# Designing a nanobody against the active-site face of an archaeal thioredoxin

A tryptophan stands at the edge of this site, followed by a cysteine, a methionine, a proline and a second cysteine. Thioredoxins use that cysteine pair to reduce disulfide bonds in other proteins. For a binder, the exposed methionine and proline offer a greasy, uneven surface, bordered by glycine-rich loops and a few charged residues.

The target is thiol reductase thioredoxin from Archaea, possibly one domain of it: MSNLPAFSEPLENFLNKKGTLEEYLIVDFWAPWCMPCRVLDPVVEELSNDYRGKIGFYQIDADVHPKIAREYEVLGIPTLAFLKADNGKYSVEELGRIVGVQPKHRIEEKIKEYFYS

The binder is a nanobody, and the starting design reads: QVQLVESGGGLVQAGGSLRLSCAASGSIFSESVMGWYRQAPGKQRELVAAISYLGYTFYADSVKGRFTISRDNAKNTVYLQMNSLKPGDTAVYYCNLFEFDDDEMLDYWGQGTQVTVSS

The predicted pose of the binder on its target:
């Protein structure tokens, strides 16, 4: 995800130190050593560009931030978590997740299902 | 159960080429990702290249432009074409397969094949 904006810091700050997030979020739990994570990177980057201004895309390196990964019960990576933020309560609600690598159109179907249905 | 059979390693002069193969036995899901890690003595294992069932690829910066990963889904086999080899490419290369079934991640490793690049 070298060309994506660095999203992991705002989510970590929101969950630990309080901040403001987009209403709809996709959080990519990953690691640099993770083979399937690296295959998924360009797909997520493309989606983040397609949904700029509508969905906040963030990535969390699970080795660097193991507490957040444990809180979301991330048992395997990559995991894309679909979240809805309530900035007034400093909380997020998980609407669903995808574990593993999926083609772009399948992830788009889940975006519509979880965020826009 | 899935078993991985690696081949193609060996000794090669710097600047030379090798092609690694890794065949998976058993049933593989369409969400599977196959690829190669490598580990030199005394160093951390590093991801080299990966390819999904659908053909999405990844390459480590250290091998971009020199290595090409490809996959024959009919044979459940992944190949790593390694060109312009350098002494720094010397390592044991491990084939790896990840499968995803709903919420479960299934992870399989080959035994490793030695690649030695002499100067």
């Amino acid at each position: 995800m070298s060309n994506l904006p660095a999203f992991s810091e705002p989510l970590e700050n929101f969950l630990n130190k309080k901040g403001t997030l987009e209403e709809y979020l996709i959080v990519d739990f990953w690691a640099p050593w993770c083979m399937p994570c690296r295959v998924l990177d360009p797909v997520v980057e493309e989606l983040s560009n397609d949904y700029r201004g509508k969905i906040g895309f963030y990535q969390i390196d699970a080795d660097v931030h193991p507490k957040i990964a444990r809180e979301y019960e991330v048992l395997g990576i990559p995991t894309l978590a679909f979240l809805k933020a309530d900035n007034g309560k400093y909380s997020v609600e998980e609407l669903g997740r995808i574990v593993g690598v999926q083609p772009k159109h399948r992830i788009e179907e889940k975006i519509k299902e979880y965020f826009y249905s | 159960q899935v078993q991985l059979v690696e081949s193609g390693g060996g000794l090669v002069q710097a600047g030379g080429s090798l092609r690694l193969s890794c065949a998976a036995s058993g049933s593989i899901f369409s969400e599977s990702v196959m690829g190669w890690y490598r580990q030199a003595p005394g160093k951390q294992r590093e991801l080299v290249a990966a390819i999904s069932y659908l053909g999405y690829t990844f390459y480590a910066d250290s091998v971009k432009g020199r290595f090409t990963i490809s996959r024959d889904n009919a044979k459940n086999t992944v190949y790593l074409q390694m060109n312009s080899l350098k002494p720094g490419d010397t390592a044991v290369y491990y084939c790896n397969l990840f499968e995803f079934d709903d919420d479960e991640m299934l992870d399989y490793w080959g035994q490793g094949t030695q690649v030695t690049v002499s100067s």

Nothing here was measured: both the structures and the verdicts on binding come from computed models of the complex. Numbering runs sequentially along each chain, so it is not a standard antibody scheme.

In the starting design, binder residues V33, A50, N96 and F98 gather around target M35, with V33 and F98 also reaching P36. Framework residues Y37 and L47 support them. F100 and M105 in CDR3 lie along the target's loops near I77 and G100, while L54 and Y56 in CDR2 meet P103. Each variant below is made from the best design so far and compared with it.

## 1. V33Y

V33, in CDR1, packs against target M35, P36 and V101. The mutation swaps this compact aliphatic side chain for a large aromatic one with a hydroxyl.

The V33Y form of the binder is predicted to grip the target less tightly, so V33 stays. The model settles on no dependable placement for Y33, leaving no new contacts to read. Tyrosine's extra bulk may simply not fit.

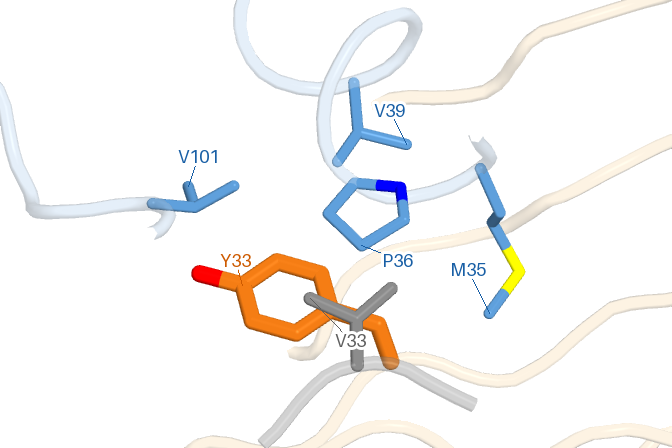
V33Y beside target M35, P36, V39 and V101, with the old side chain in gray, the new one in orange and the target's residues in blue. Each close-up shows one of several predicted models, with close polar atoms joined by dashes; the description keeps to bonds found in a majority of the models.

## 2. G35K with F100L

G35, in CDR1, only grazes M35. F100, in CDR3, packs on P36, P78, V99 and G100. The variant puts a long, charged lysine at the first position and a smaller aliphatic leucine at the second.

Scored the G35K and F100L variant; predicted verdict: detrimental. The starting design is kept. Without a trustworthy pose, the two mutations can't be told apart, though a charge next to greasy M35 is a plausible problem.

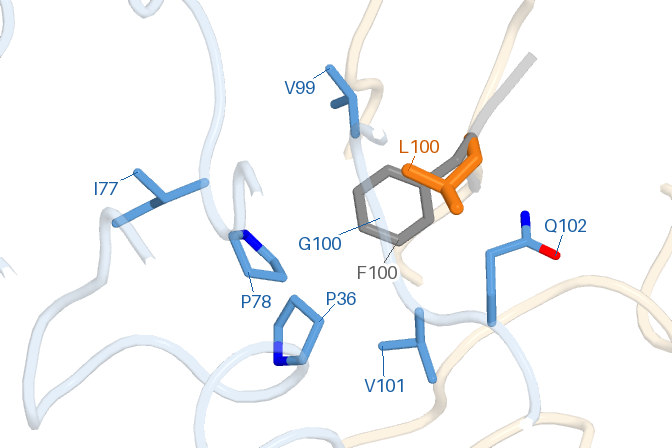
F100L laid onto the earlier design's pose, near target P36, V99, G100 and V101.

## 3. G35L with F100S

The same two positions change again. Leucine replaces G35 beside M35, and small, polar serine replaces F100 over P36, P78, V99 and G100.

G35L with F100S on the target: probable impairment, by the model's reckoning. The starting design remains the reference. The pose is again too uncertain to interpret. Serine gives up the greasy surface of phenylalanine, which may contribute, but the added bulk at 35 may too.

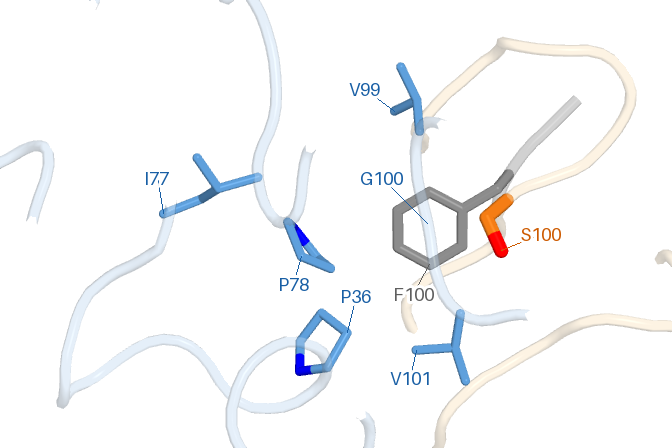
F100S laid onto the earlier design's pose, near target P36, I77, V99 and G100.

## 4. E31I

E31, in CDR1, lightly touches target V101 and Q102. Isoleucine removes its negative charge and offers a greasy surface instead.

For the E31I variant, predicted binding to the target probably persists unchanged, and E31 is retained. I31 now packs on P103, F100 gains V101 and M105 gains V99, but Y56 lets go of P103. The likely reading is that gains and losses roughly cancel.

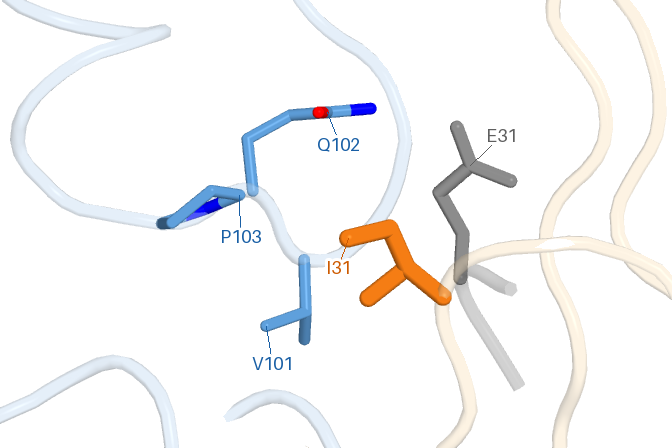
E31I beside target V101, Q102 and P103.

## 5. A50V with F98W

A50, in CDR2, packs on M35. F98, in CDR3, packs on M35 and P36. The variant enlarges both: valine for alanine, and tryptophan for phenylalanine.

The paired A50V and F98W change seems to hurt, according to the prediction, so neither mutation is carried forward. The new side chains have no reliable modelled position. Adding bulk at two places around M35 may overcrowd it, but this variant doesn't show which mutation matters.

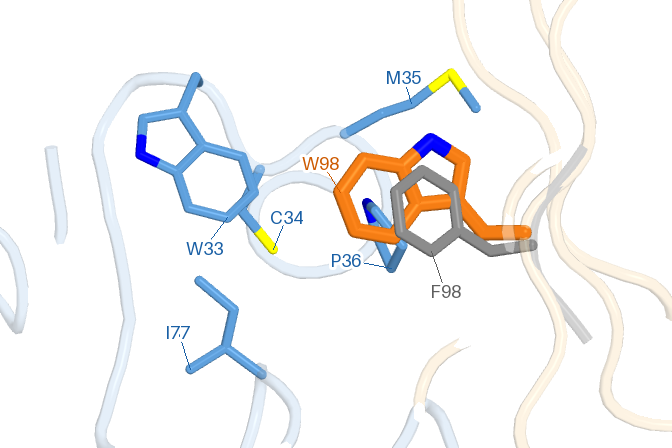
F98W near target W33, C34, M35, P36 and I77.

## 6. I51K with F58R

I51, in CDR2, brushes V39. F58, also in CDR2, packs on target R38. Lysine and arginine bring positive charge to both places.

Predicted binding of the binder after I51K and F58R is worse than that of the best design so far, which stands. No new contacts can be trusted here. Arginine at 58 would put like charge near R38, a reasonable suspect, although I51K is not ruled out.

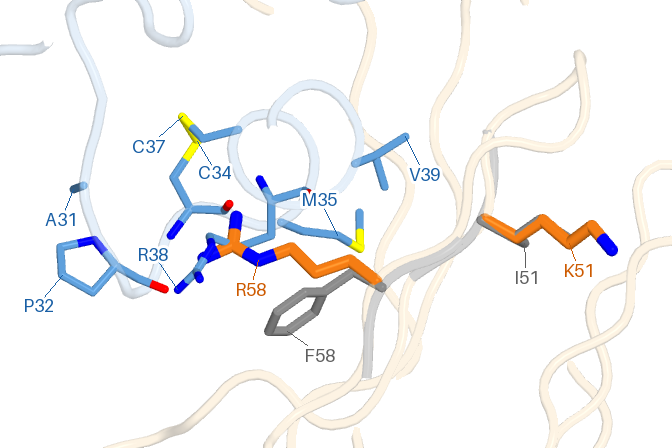
I51K and F58R laid onto the earlier design's pose, near target M35, R38 and V39.

## 7. F98W with D103S

F98 packs on M35 and P36, and tryptophan now replaces it without a change at A50. D103, further along CDR3, lightly touches V99; serine removes its charge.

The variant with F98W and D103S is predicted to grip the target more tightly, and it becomes the best design so far. W98 keeps both M35 and P36, while S103 has no lasting contact. V33 gains V39, F100 gains V101 and M105 gains V99. A broader aromatic surface and the loss of a charge near a greasy valine could each help; the pair is not separated. F98W is evidently tolerable in this setting, whatever its part in the previous pairing with A50V.

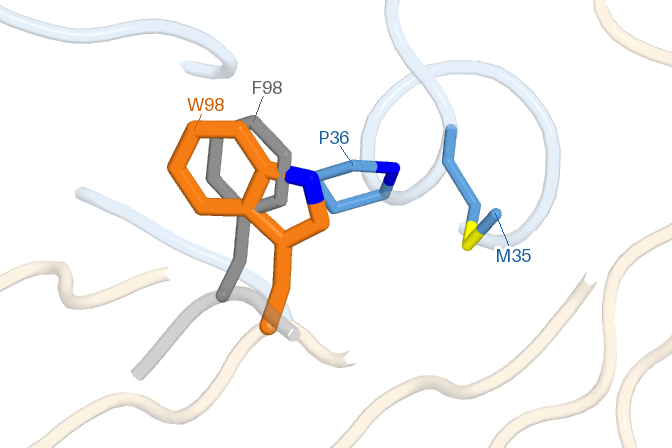
F98W against target M35 and P36.

## 8. M105Y

M105, near the end of CDR3, packs on G76, I77 and V99. Tyrosine replaces its flexible, greasy chain with a rigid aromatic ring.

Scored the M105Y variant; predicted verdict: detrimental. M105 is kept. Y105 has no stable contact with the target, so the grip on those loops disappears. The ring is probably too bulky or too rigid to settle where methionine did.

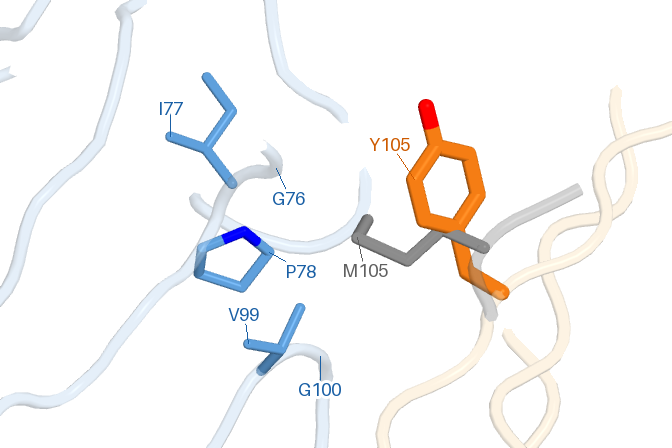
M105Y near target G76, I77, V99 and G100.

## 9. S52R with Y56V

S52, in CDR2, skims V39, and Y56 packs on V43. Here a long, positively charged arginine replaces the small serine, and valine replaces the tyrosine ring.

S52R with Y56V on the target: probable impairment, and a large one in the computed ranking. Both original residues stay. The pose can't be relied on. A bulky charge near V39 and the loss of an aromatic ring at V43 are both possible causes.

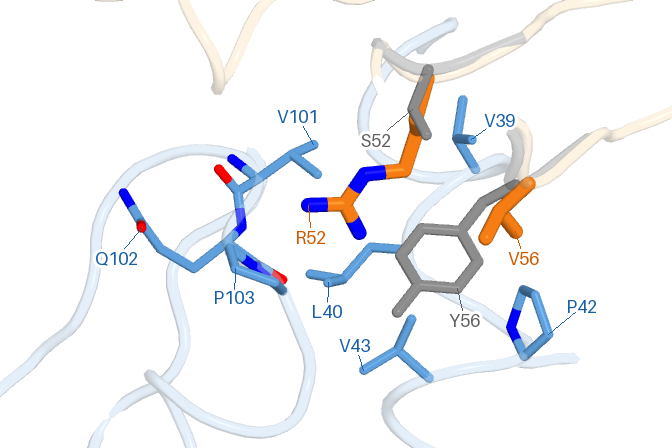
S52R and Y56V laid onto the earlier design's pose, near target V39, P42, V43 and P103.

## 10. A50N

A50 again, this time alone. The alanine packs on M35, and asparagine is both larger and polar.

For the A50N variant, predicted binding to the target probably deteriorates, and by a wide margin. A50 remains. The model offers no firm placement for N50, but a bigger polar group against methionine is a poor match in both size and character, which may explain the result.

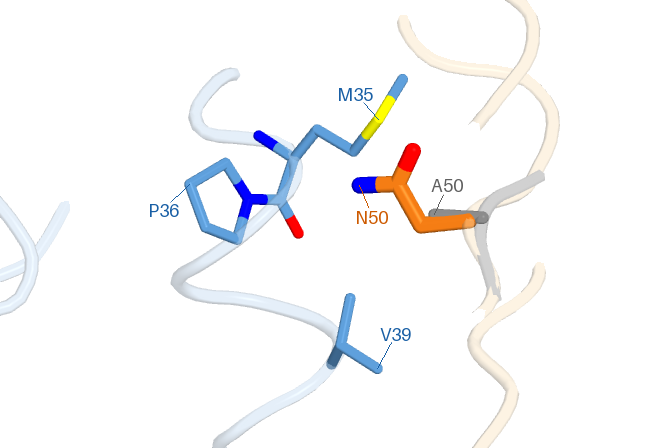
A50N laid onto the earlier design's pose, beside target M35, P36 and V39.

## 11. G35D with F100W

G35 still lightly touches M35, while F100 now packs on P36, G100 and V101. The variant introduces a negative charge at 35 and a larger aromatic ring at 100.

The G35D and F100W change seems to hurt badly, as predicted, and is dropped. There is no secure pose from which to assign blame. A charge near M35 and extra bulk over the loop are both plausible costs.

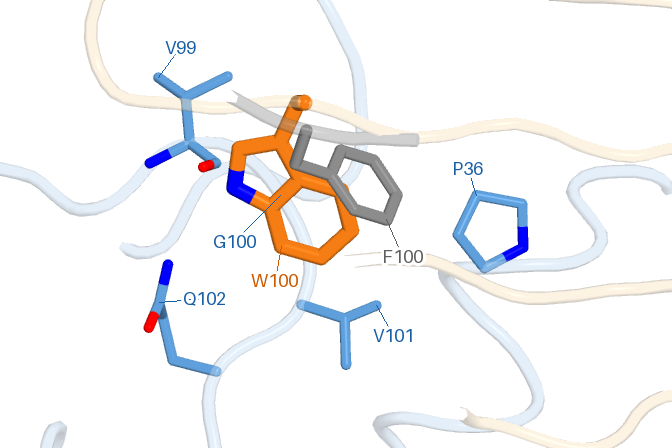
F100W laid onto the earlier design's pose, near target P36, V99, G100 and V101.

## 12. N96W

N96, at the start of CDR3, packs on M35. Tryptophan is far larger and trades a compact polar group for a broad aromatic one.

Predicted binding of the binder after N96W is far worse than that of the best design so far, so N96 stays. W96 has no believable modelled contacts. Though M35 is greasy, the space around it is already shared by several binder residues, and crowding is the likely problem.

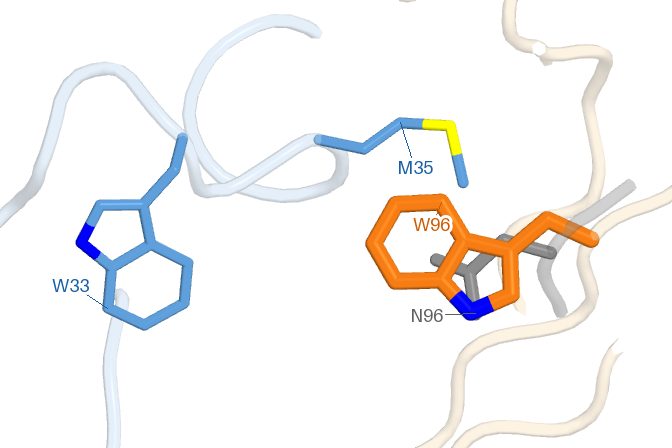
N96W near target W33 and M35.

## 13. Y56P

Y56 packs on V43. Proline takes away the aromatic ring and hydroxyl, leaving a small, rigid side chain.

The Y56P form of the binder is predicted to grip the target just as tightly, and Y56 is retained. P56 makes only light contact with V39 and V43, while M105 picks up G100. Tyrosine's contact seems to contribute little in this design, perhaps because the shift at M105 compensates.

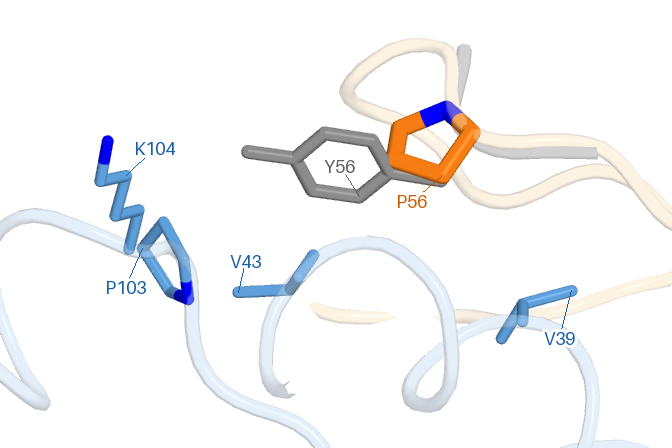
Y56P near target V39, V43, P103 and K104.

## 14. L54D with F100L

L54, in CDR2, packs on P103. F100 packs on P36, G100 and V101. Aspartate brings a negative charge to the first position; leucine offers a smaller greasy side chain at the second.

Scored the L54D and F100L variant; predicted verdict: beneficial. It becomes the best design so far. D54 lightly touches P103 and K104, and L100 lightly touches V99 and Q102. Y56 gains packing on P42 and a hydrogen bond to E46, S52 gains V39, and M105 leaves G76, I77 and V99. Negative charge near K104 may help, but the two mutations remain unseparated.

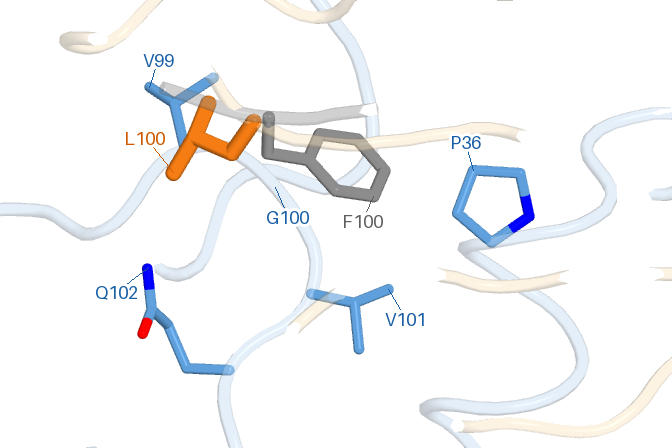
F100L near target P36, V99, G100, V101 and Q102.

## 15. M105Q

M105 now packs on P36 and G100. Glutamine is similar in length but ends in a polar group able to form hydrogen bonds.

M105Q on the target: probable improvement, in the model's view, and Q105 is carried forward. Its side chain forms a hydrogen bond to the backbone of I77. W98 gives up M35 but gains G100 and V101. The new polar contact is the likeliest benefit.

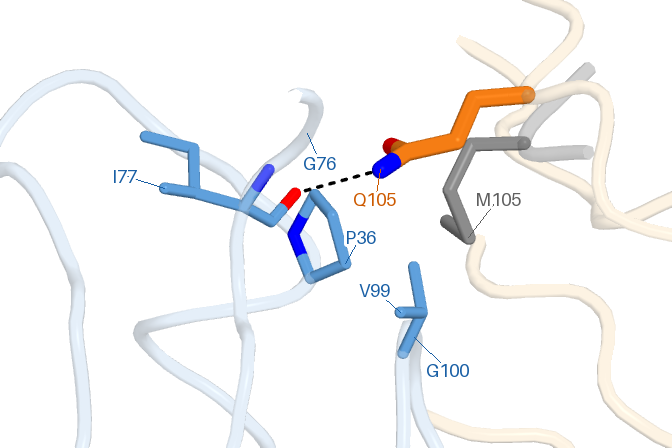
M105Q near target P36, G76, I77, V99 and G100.

## 16. L100Y

L100 lightly touches V99 and G100. Tyrosine restores an aromatic ring at this position and adds a hydroxyl.

For the L100Y variant, predicted binding to the target probably deteriorates, so L100 stays. Y100 packs more fully on V99 and G100, yet W98 loses G100 and V101. The larger ring may be competing with W98 for the same patch.

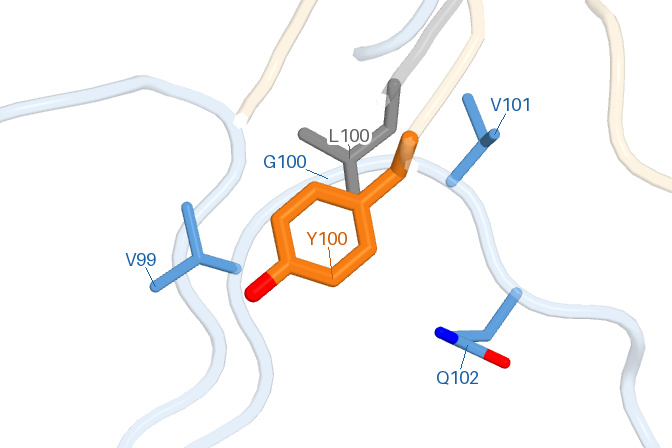
L100Y near target V99, G100, V101 and Q102.

## 17. Q105H

Q105 holds the backbone of I77 through a side-chain hydrogen bond. Histidine is also polar, but its ring has a different shape and reach.

The Q105H change seems to hurt a great deal, by the computed ranking, and Q105 is kept. H105 packs on G76 and V99, but the bond to I77 is gone. L100 gains V101, while W98 loses G100 and V101. Losing that hydrogen bond is a likely cost, though it may not account for the full drop.

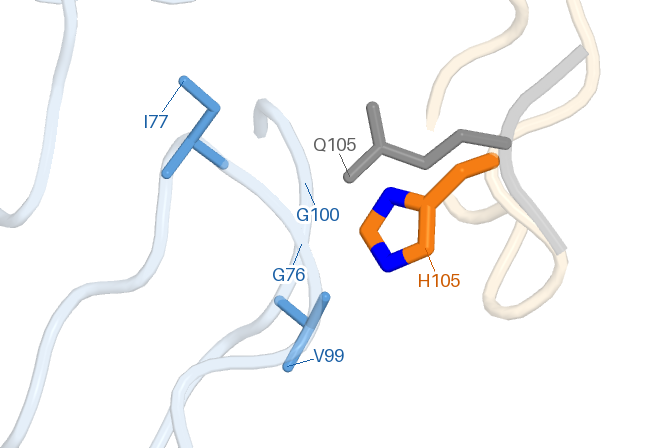
Q105H near target G76, I77, V99 and G100.

## 18. F58Y with Q105M

F58 packs on R38, and Q105 bonds to the backbone of I77. Tyrosine adds a hydroxyl at 58, while methionine at 105 reverses the earlier M105Q mutation.

Predicted binding of the binder after F58Y and Q105M is worse than that of the best design so far, which is unchanged. Y58 still packs on R38. M105 returns to P36 and G100 without the I77 bond, and W98 trades G100 and V101 for M35. L100 gains Q102. Restoring M105 probably explains at least part of the loss; the effect of F58Y is unclear.

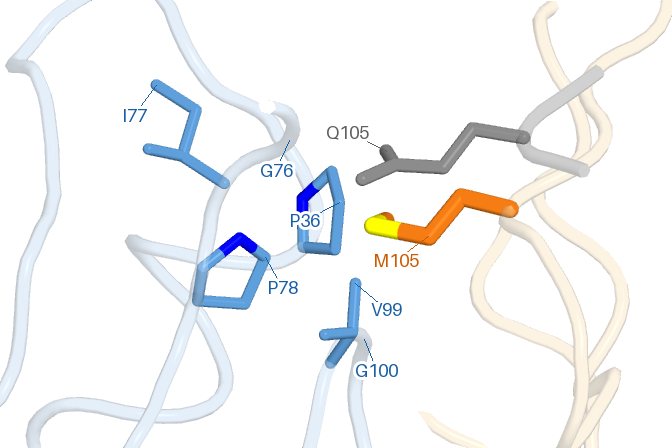
Q105M near target P36, I77, V99 and G100.

## 19. W98G with Q105M

W98 packs on P36, G100 and V101, and Q105 bonds to the backbone of I77. Glycine removes the whole indole, and methionine again replaces glutamine.

The variant with W98G and Q105M is predicted to grip the target less tightly, and it is not adopted. G98 only lightly touches M35, M105 packs on P36 and G100, and Y37 loses a hydrogen bond to the backbone of M35. Losing a large aromatic surface is a likely cost, on top of whatever Q105M contributes.

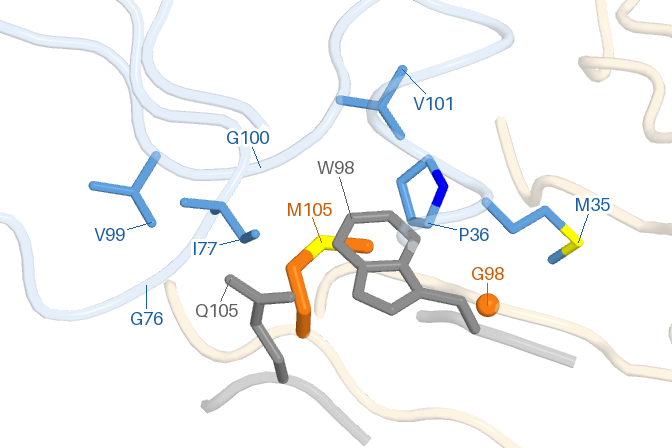
W98G and Q105M near target M35, P36, I77, G100 and V101.

## The design that stands at the end

The overall best is the M105Q variant, which carries F98W, D103S, L54D, F100L and M105Q together. It is predicted to bind far better than the starting design, with a confidently modelled interface: QVQLVESGGGLVQAGGSLRLSCAASGSIFSESVMGWYRQAPGKQRELVAAISYDGYTFYADSVKGRFTISRDNAKNTVYLQMNSLKPGDTAVYYCNLWELDDSEQLDYWGQGTQVTVSS

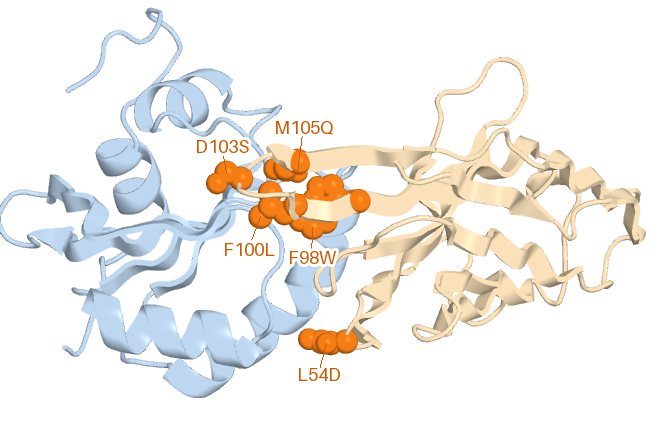
The whole final complex, with the target in pale blue, the binder in pale orange and the side chains of F98W, D103S, L54D, F100L and M105Q as orange spheres around the face that includes M35 and P36.

## What this target wants from a binder

The predictions favor a compact, closely fitted center around target M35. Binder A50 should stay small: asparagine is strongly disfavored there, and valine fares poorly in a pair. V33 is preferred to tyrosine, and N96 to tryptophan. Lysine, leucine and aspartate at G35 all appear in losing variants, but always alongside a change at 100, so keeping glycine is prudent rather than proven.

Over P36 and the G100 and V101 loop, a broad aromatic at 98 looks useful. Its support comes from paired mutations, so its own share is uncertain. At 100, leucine is preferred to tyrosine once W98 and Q105 are in place; serine and tryptophan appear only in losing pairs.

Position 105 gives the clearest polar lesson. Glutamine, bonded to the backbone of I77, is favored over methionine and histidine, while tyrosine loses to methionine in an earlier design.

Toward the charged edge, an acidic residue at 54 near K104 is reasonable, though unproven alone. E31 forms a salt bridge with R106 in the final model; isoleucine was neutral there, but only in the starting design. An aromatic at 58 suits R38, and positive charge there is best avoided, with the caution that it was tried only in a pair. Y56 could be replaced by proline at no predicted cost before it gained its bond to E46, so its present value is an open question.